# Binding a charged and greasy site on an EVE domain

Long, positively charged arginine and lysine side chains share this site with aromatic and aliphatic ones. A binder must somehow cover the nonpolar surface without leaving buried charges or polar groups unpaired. The target is an EVE domain-containing protein from a Nitrososphaerales archaeon, and the design is an acid-rich, 75-residue minibinder. All structures and outcomes here are computed predictions; none comes from an assay.

Target sequence: MDNRIIKAMQVLEDRVQGGFWSLNRRTGNFYRIKEGDRVIFYIGGREGKRFMGRCTLASEPHPMDTDQRKRVMGYPSALFTHAVNLKNIKLWREPLPVSDLTEELGFIKKKDLWKVYFRRSIIPIPEKDYNGIISRAEG

Starting binder: DDDDEDELFFDVLFRVVEVIQRLASQRGGFNFEEFRANFYEIVYGQDVDADEIYYIAIAFFLDDDDDDDFLLLLE

In silico complex, binder last:
Amino acid sequence: MDNRIIKAMQVLEDRVQGGFWSLNRRTGNFYRIKEGDRVIFYIGGREGKRFMGRCTLASEPHPMDTDQRKRVMGYPSALFTHAVNLKNIKLWREPLPVSDLTEELGFIKKKDLWKVYFRRSIIPIPEKDYNGIISRAEG
Amino acid sequence: DDDDEDELFFDVLFRVVEVIQRLASQRGGFNFEEFRANFYEIVYGQDVDADEIYYIAIAFFLDDDDDDDFLLLLE
Repeated sequence: MDNRIIKAMQVLEDRVQGGFWSLNRRTGNFYRIKEGDRVIFYIGGREGKRFMGRCTLASEPHPMDTDQRKRVMGYPSALFTHAVNLKNIKLWREPLPVSDLTEELGFIKKKDLWKVYFRRSIIPIPEKDYNGIISRAEG
Repeated sequence: DDDDEDELFFDVLFRVVEVIQRLASQRGGFNFEEFRANFYEIVYGQDVDADEIYYIAIAFFLDDDDDDDFLLLLE
């Protein structure tokens, strides 16, 4: 297993344990995030590119508190400025490769370039696509 | 509307990606000045974040993956 995928999974577990997700306020779609939004976690990288689980946002974005800052301090990204709180978190035992769903997901219009859609940190998707991902992962 | 803004963003982004793919395939290597000229021509006058498009397109070309992305469902 590639060391990078192990590290990415450890970060995900740490954020889940802390109950928050870290954000840069300059990221695209930052101001579209609202409390109550339903979320799917995605991990990229050569050995990732998988949907990992789901949650519901328990807050709008807010400046990180002291505990949240401590949790992210060991990472090279000094770009994190804000956090969103998480609730109703479920990580899937079998992460779902995105390549298995590209033909089914309506928000991915350019199927041969689907990876481009996942270069944004925050990606709005329609309810139909959310439900499709959940059905495949949990059904 | 948010859906129209997303559609425009990806229309512009994919036009930039196509330029990168073309320039990357040409003999003699990737010409940065040619890329910059095409990039500005594509984004000129478009209501999009050109810096974000540039960053994403270059990261895609370099296969430089981000490991803390997540999807936000719009309801």

Mutations are always in the binder. Each variant is compared with the parent, the best design so far.

## F14L and E18Y

F14, in the binder's first helix, rests against target K110, L113, V116 and Y117, while E18 only grazes K110. What happens with leucine and tyrosine in their places?

Result: Computed binding goes down sharply, and no reliable pose emerges. Leucine may cover the patch less fully than the ring, though E18Y could also be responsible.

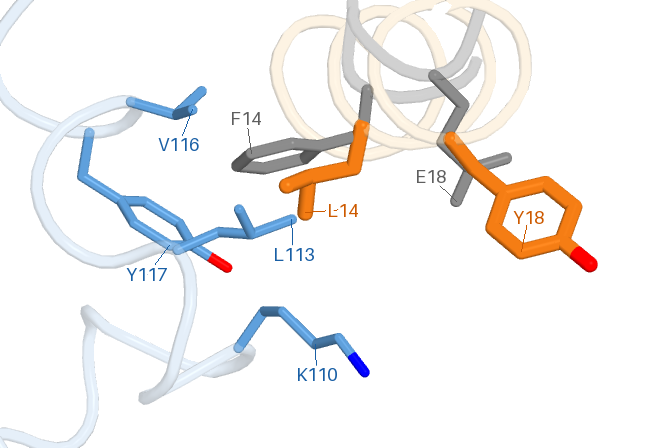
F14L and E18Y beside target K110, L113, V116 and Y117, with old side chains gray, new ones orange and target residues blue. Here and below, any dashes link polar atoms that lie close in one sampled model; the text follows the consensus of the predictions, so the two can differ.

## D67V and L72H

Loop residue D67 brushes target G44, and strand residue L72 lies against target I123. How do valine and histidine fare?

Result: The modelled interface deteriorates badly, leaving the binder's placement uncertain. Polar histidine may be a poor substitute for leucine against a nonpolar neighbour.

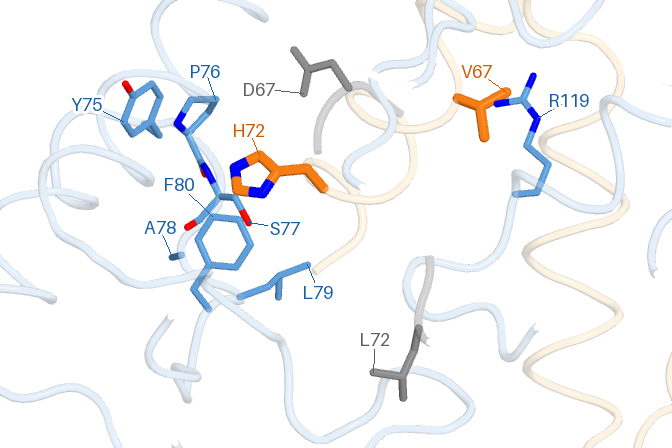
L72H and D67V laid onto the parent's pose, near target S77, F80 and R119.

## F10W, E52D, F70D and L72Q

F10 contacts target Y117, and E52, in the third helix, forms a salt bridge with target R120. On the strand, F70 skims target W21, Y42 and S121, and L72 meets I123. What do these four replacements do?

Result: Predicted affinity decreases and the pose shifts. W10 adds target R120, but the shorter D52 loses the bridge, D70 has no lasting contact and Q72 makes only glancing ones. Lost reach and a more polar strand may both contribute.

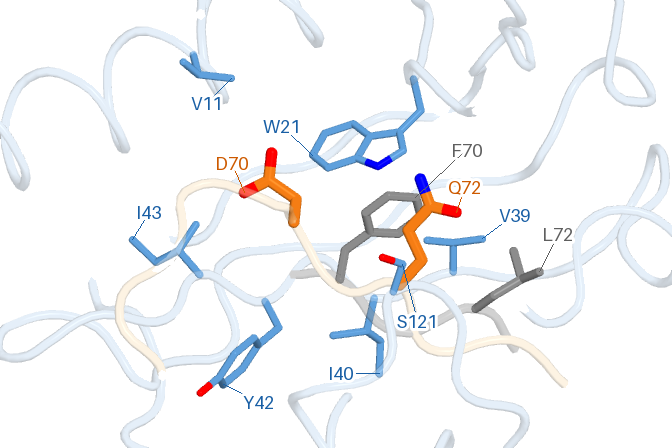
L72Q and F70D near target W21, I40, Y42 and S121, with the old binder laid onto the new pose.

## F60E and E75N

F60, in the third helix, leans on target L113 and V116. The terminal E75 hardly reaches target R38. What follows from adding one acid and removing another?

Result: Computed binding goes up, and this variant becomes the parent. E60 keeps target V116 and forms a salt bridge with R119. N75 hydrogen-bonds to target R38 and the I125 backbone, and contacts E127 and Y130. Binder D69 also pairs with the target G44 backbone. A well-placed charge and an anchored strand end probably help, in unknown proportions.

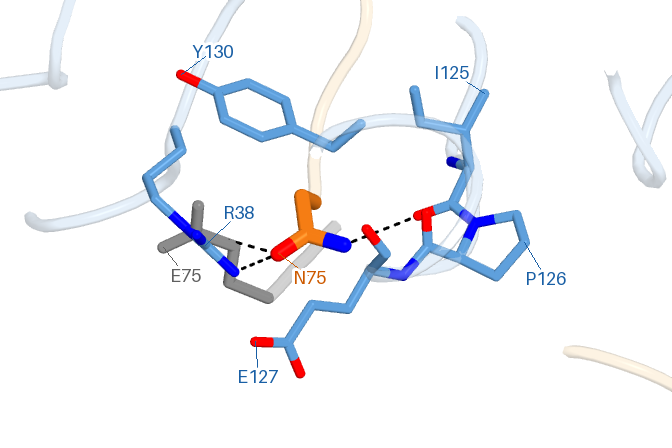
E75N among target R38, I125, E127 and Y130, with the old binder laid onto the new pose.

## D2E and E52Q

Binder D2 forms a salt bridge with target R32, as E52 does with R120. What if the first is lengthened and the second neutralized?

Result: The predicted effect is strongly negative. E2 keeps its contacts, whereas Q52 only brushes target G28 and R120. The lost charge is the likelier cause, even though binder D6 picks up a bridge to R120.

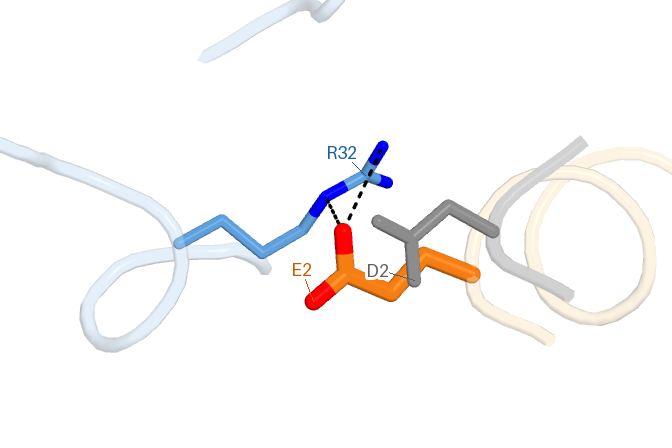
D2E beside target R32.

## E52R and L73V

E52 pairs with target R120. L73 bonds to the target I40 backbone and nestles among I40, F51, I123 and I125. How do a reversed charge and a shorter side chain perform?

Result: Predicted affinity decreases steeply, with no dependable pose. Arginine may repel R120, and valine may underfill the hydrophobic pocket.

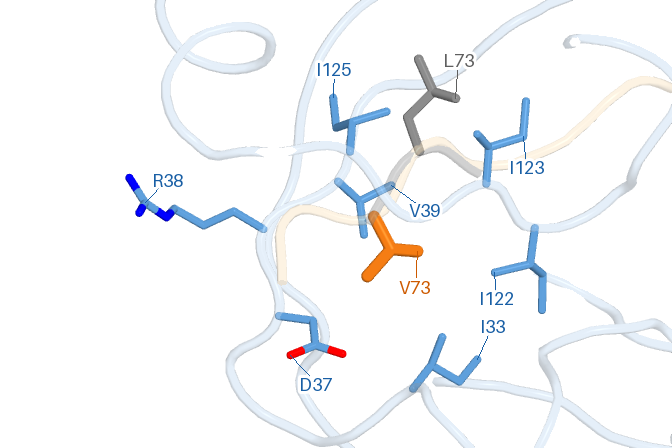
L73V near target V39, I122, I123 and I125.

## L71S

Strand residue L71 pairs with the target Y42 backbone and contacts Y42, F118, R120, S121 and I123. What does a small hydroxyl side chain do here?

Result: The modelled interface improves greatly, and S71 is carried forward. Serine keeps the strand pairing and adds hydrogen bonds to the target backbone at F118 and R120. This lone mutation suggests that the niche contains polar backbone groups that leucine covers but cannot satisfy.

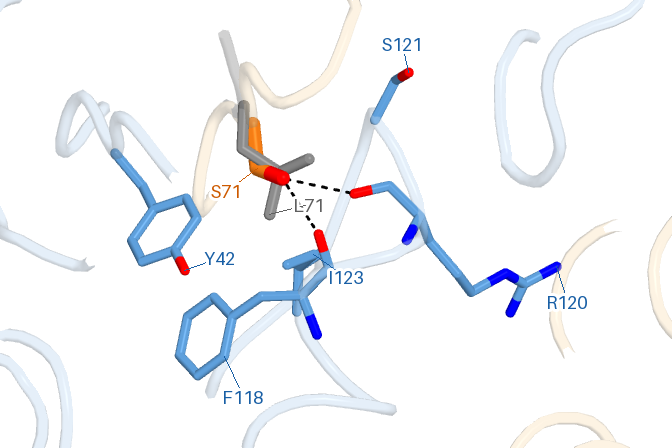
L71S among target Y42, F118, R120, S121 and I123.

## D68N and F70G

Loop residue D68 has no stable partner, while F70 now sits against target A8, V11, W21 and I43. What comes of an amide at 68 and no side chain at 70?

Result: Predicted affinity increases, and both mutations stay. N68 hydrogen-bonds to the target backbone at F118, taking over from binder S71, and at R120. G70 makes only light contacts, but binder D65 bonds to target G45 and D67 forms a salt bridge with R119. Asparagine can donate hydrogen bonds that aspartate cannot, and glycine may let the loop settle.

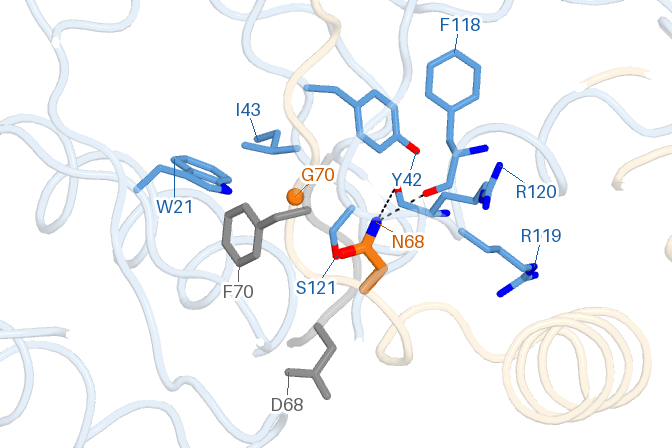
F70G and D68N near target W21, I43, F118 and R120.

## D65T and S71Y

Loop residue D65 holds target G45, R46 and K49, the last through a salt bridge. S71 hydrogen-bonds to the target backbone at Y42 and R120. How do threonine and tyrosine compare?

Result: Computed binding goes down a long way. T65 loses all three partners. Y71 keeps the strand pairing and touches more residues, but gives up the R120 bond. Bulk seems a poor substitute for that bond, although the released loop could matter as much.

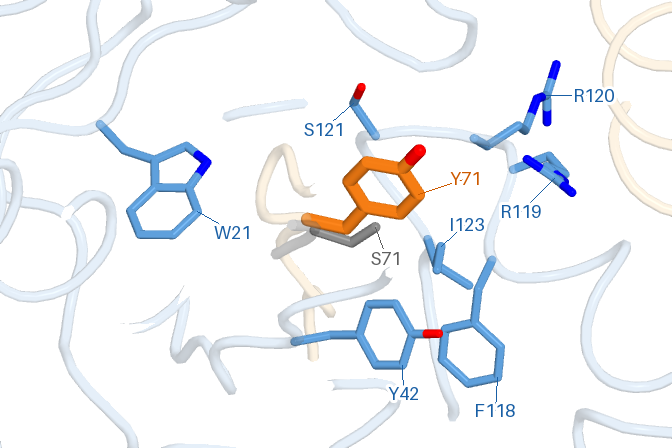
S71Y among target Y42, F118, R119, R120 and S121.

## E5R, F10L, V17I and L74I

In the first helix, E5 and V17 lack steady partners and F10 touches target Y117. L74 contacts target I33 and I122 and pairs with the I123 and I125 backbone. What is the net effect of these four mutations?

Result: The predicted effect is positive, giving a new parent. L10 contacts target Y117 and R120, I17 reaches V116, and I74 trades I33 for P124 while staying paired. R5 remains unengaged. Closer nonpolar fit may explain the gain, which comes despite binder E52 losing its bridge to R120.

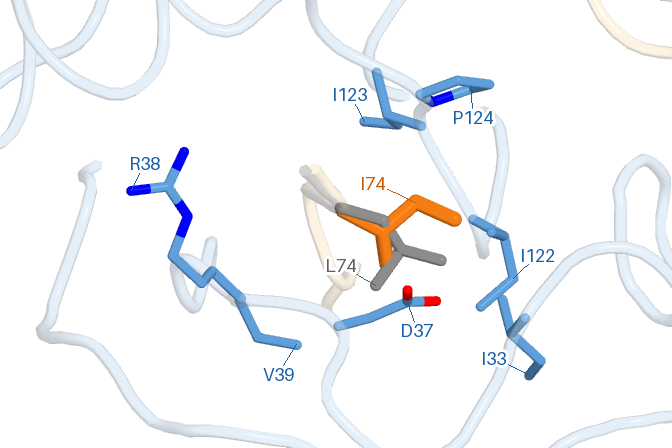
L74I near target I33, I122, I123 and P124.

## E52Y, D63W, D65E and G70F

E52 now bonds to the target G28 backbone. D63 and D65 form salt bridges with target K115 and K49, and G70 lies lightly by target W21 and I43. What do four larger side chains bring?

Result: The modelled interface deteriorates severely. F70 regains its hydrophobic patch, and Y52 and E65 hydrogen-bond to target R119, but W63 finds no partner. Both lysine bridges vanish, as do those from binder D49 and D51 to target R26. The added packing apparently cannot repay these losses.

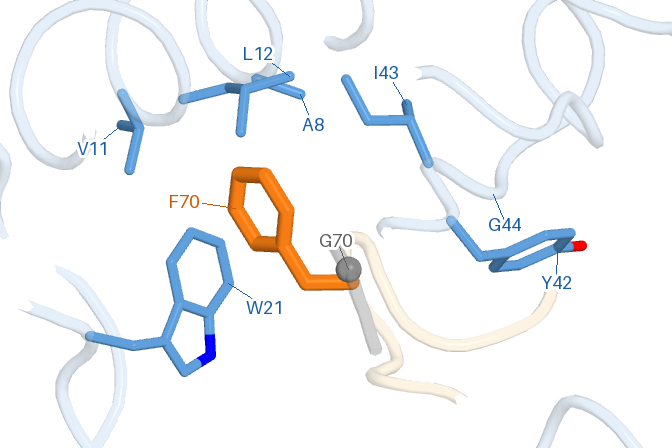
G70F near target A8, V11, W21 and I43.

## D2P and D67A

D2 lies against target R32 and bonds to it through its own backbone. D67 forms a salt bridge with target R119. How much do these two acids matter?

Result: Computed binding is essentially unchanged, and the parent stays. P2 preserves both contacts. A67 disengages, but binder D63 now bridges to R119, so a neighbouring acid may be compensating.

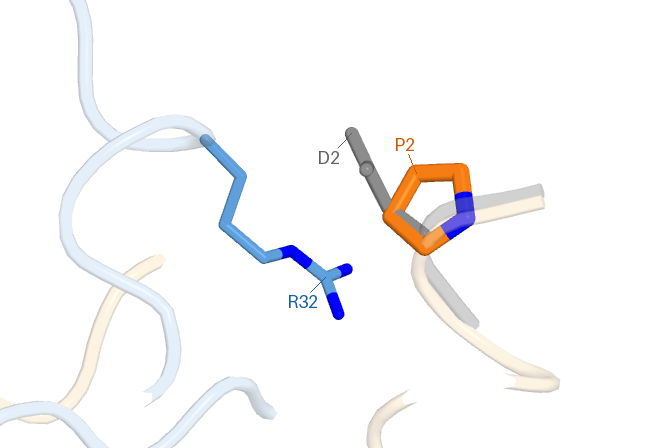
D2P beside target R32.

## D2I, F14Y, I17P and N68V

D2 touches target R32, F14 covers the patch around target L113 and Y117, and I17 meets V116. N68 bonds to the target F118 and R120 backbone. Where do these replacements leave the design?

Result: Predicted affinity decreases drastically, and no trustworthy pose remains. Proline may break the helix, valine cannot supply the amide's hydrogen bonds, and tyrosine brings a hydroxyl to a largely nonpolar patch. Their shares cannot be separated.

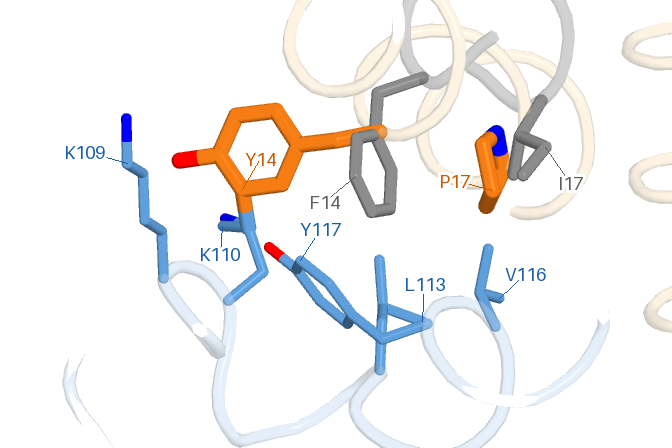
F14Y and I17P near target K110, L113, V116 and Y117.

## D3K, L10A, Q21M and E52K

D3 forms a salt bridge with target R32, L10 contacts target Y117 and R120, Q21 grazes target L113, and E52 bonds to target G28. What do two lysines, an alanine and a methionine do?

Result: The predicted effect is heavily negative. The pose moves, and none of the four new residues holds a contact. The lysines are plausibly repelled by nearby arginines, while alanine is probably too short to replace leucine.

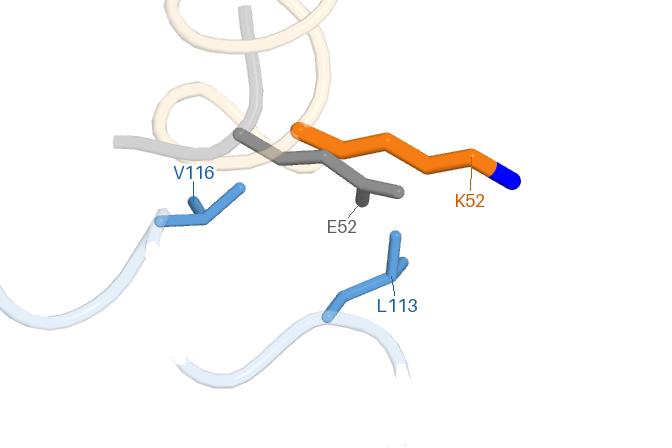
E52K with target L113 and V116, the old binder laid onto the new pose.

## D69I, S71A, L72F and L73V

D69 holds target K7 and G44. S71, L72 and L73 pair with the target backbone, with L72 against target W21, V39, F41 and I122, and L73 against F51, F107, F118, I123 and I125. How does an entirely nonpolar set fare?

Result: Computed binding goes down. I69 finds the hydrophobic patch around target V11 and W21, but all four positions lose their backbone hydrogen bonds. Hydrophobicity alone appears insufficient to seat the strand.

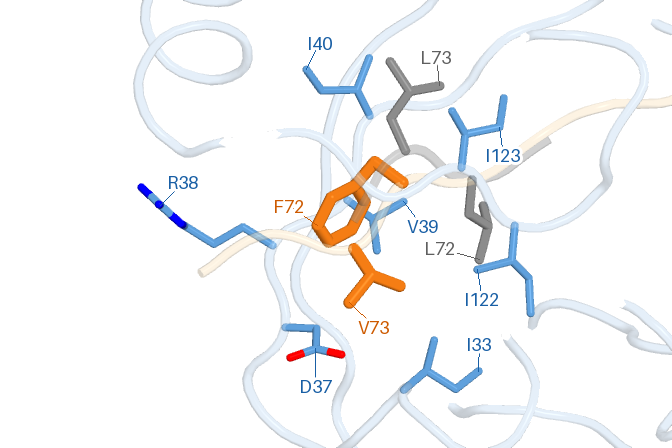
L72F and L73V near target V39, I40, I122 and I123.

## E52S, E60W, D67I and L73V

E52 bonds to target G28, E60 and D67 form salt bridges with target R119, and L73 fills its pocket. What happens when three acids go and the leucine shrinks?

Result: The modelled interface deteriorates. W60 contacts target L113 and V116, S52 just reaches R26, and I67 disengages. V73 stays paired but loses target F51, F107 and F118. The two missing bridges and shallower packing probably both count.

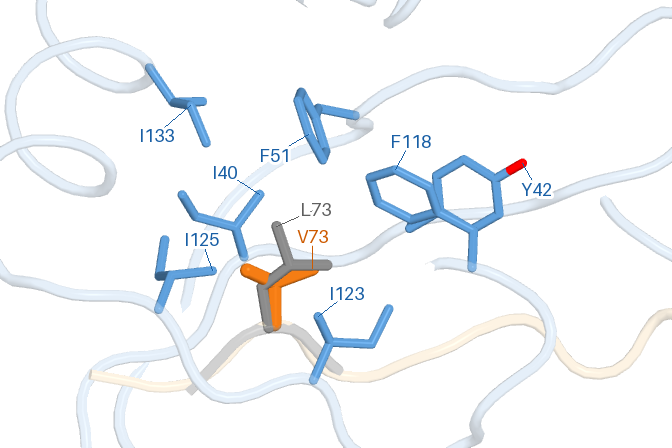
L73V near target I40, F51, F118, I123 and I125.

## E60V, L72V, L73I and N75Q

E60 pairs with target R119, both leucines pack along the strand, and N75 bonds to target R38 and I125. What is the effect of three branched side chains and a longer amide?

Result: Predicted affinity decreases. V72 preserves its contacts, but V60 loses the salt bridge, I73 misses target F107 and F118, and Q75 drops the I125 bond. Charge at 60 and exact shape at 73 and 75 may each matter.

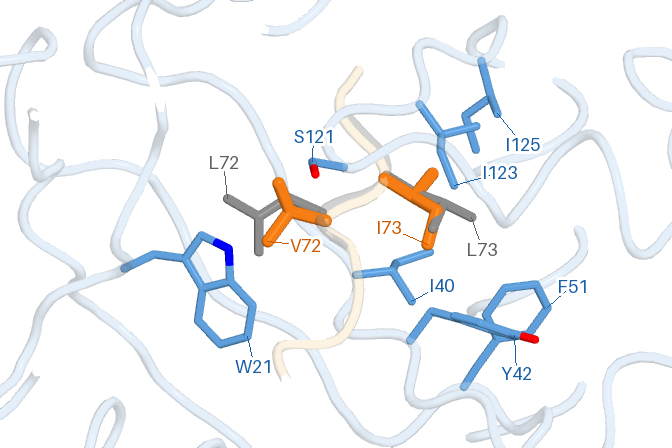
L73I and L72V near target W21, I40, F51 and I123.

## What this target wants

The best design carries E5R, F10L, V17I, F60E, D68N, F70G, L71S, L74I and E75N. Its computed binding is far above that of the start, and its interface is modelled with confidence.

Final binder: DDDDRDELFLDVLFRVIEVIQRLASQRGGFNFEEFRANFYEIVYGQDVDADEIYYIAIAEFLDDDDDNDGSLLIN

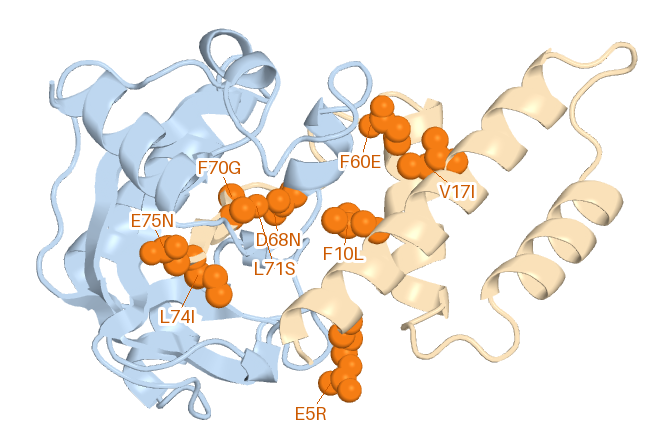
The final complex, with the target pale blue, the binder pale orange and side chains that differ from the start as orange spheres.

The predictions favor a binder strand, residues 71 to 75, paired with the target backbone on both sides. It needs a small hydrogen-bonding serine at 71, the only mutation tested alone. Evidence from combined mutations points to aliphatic side chains at 72 and 74, leucine at 73, asparagines at 68 and 75, and glycine at 70.

On the binder's first helix, they favor L10, L13, F14 and I17 covering the target patch around V116 and Y117. Acids belong opposite the target's basic residues, notably binder E60 at R119 and D65 at K49. Glutamate also appears preferred at 52, while the acids at 2 and 67 look dispensable.

The predictions argue against positive charge at 52, bulk at 70 or 71, valine at 73, proline within the first helix, and added hydrophobic contact that costs backbone hydrogen bonds or salt bridges.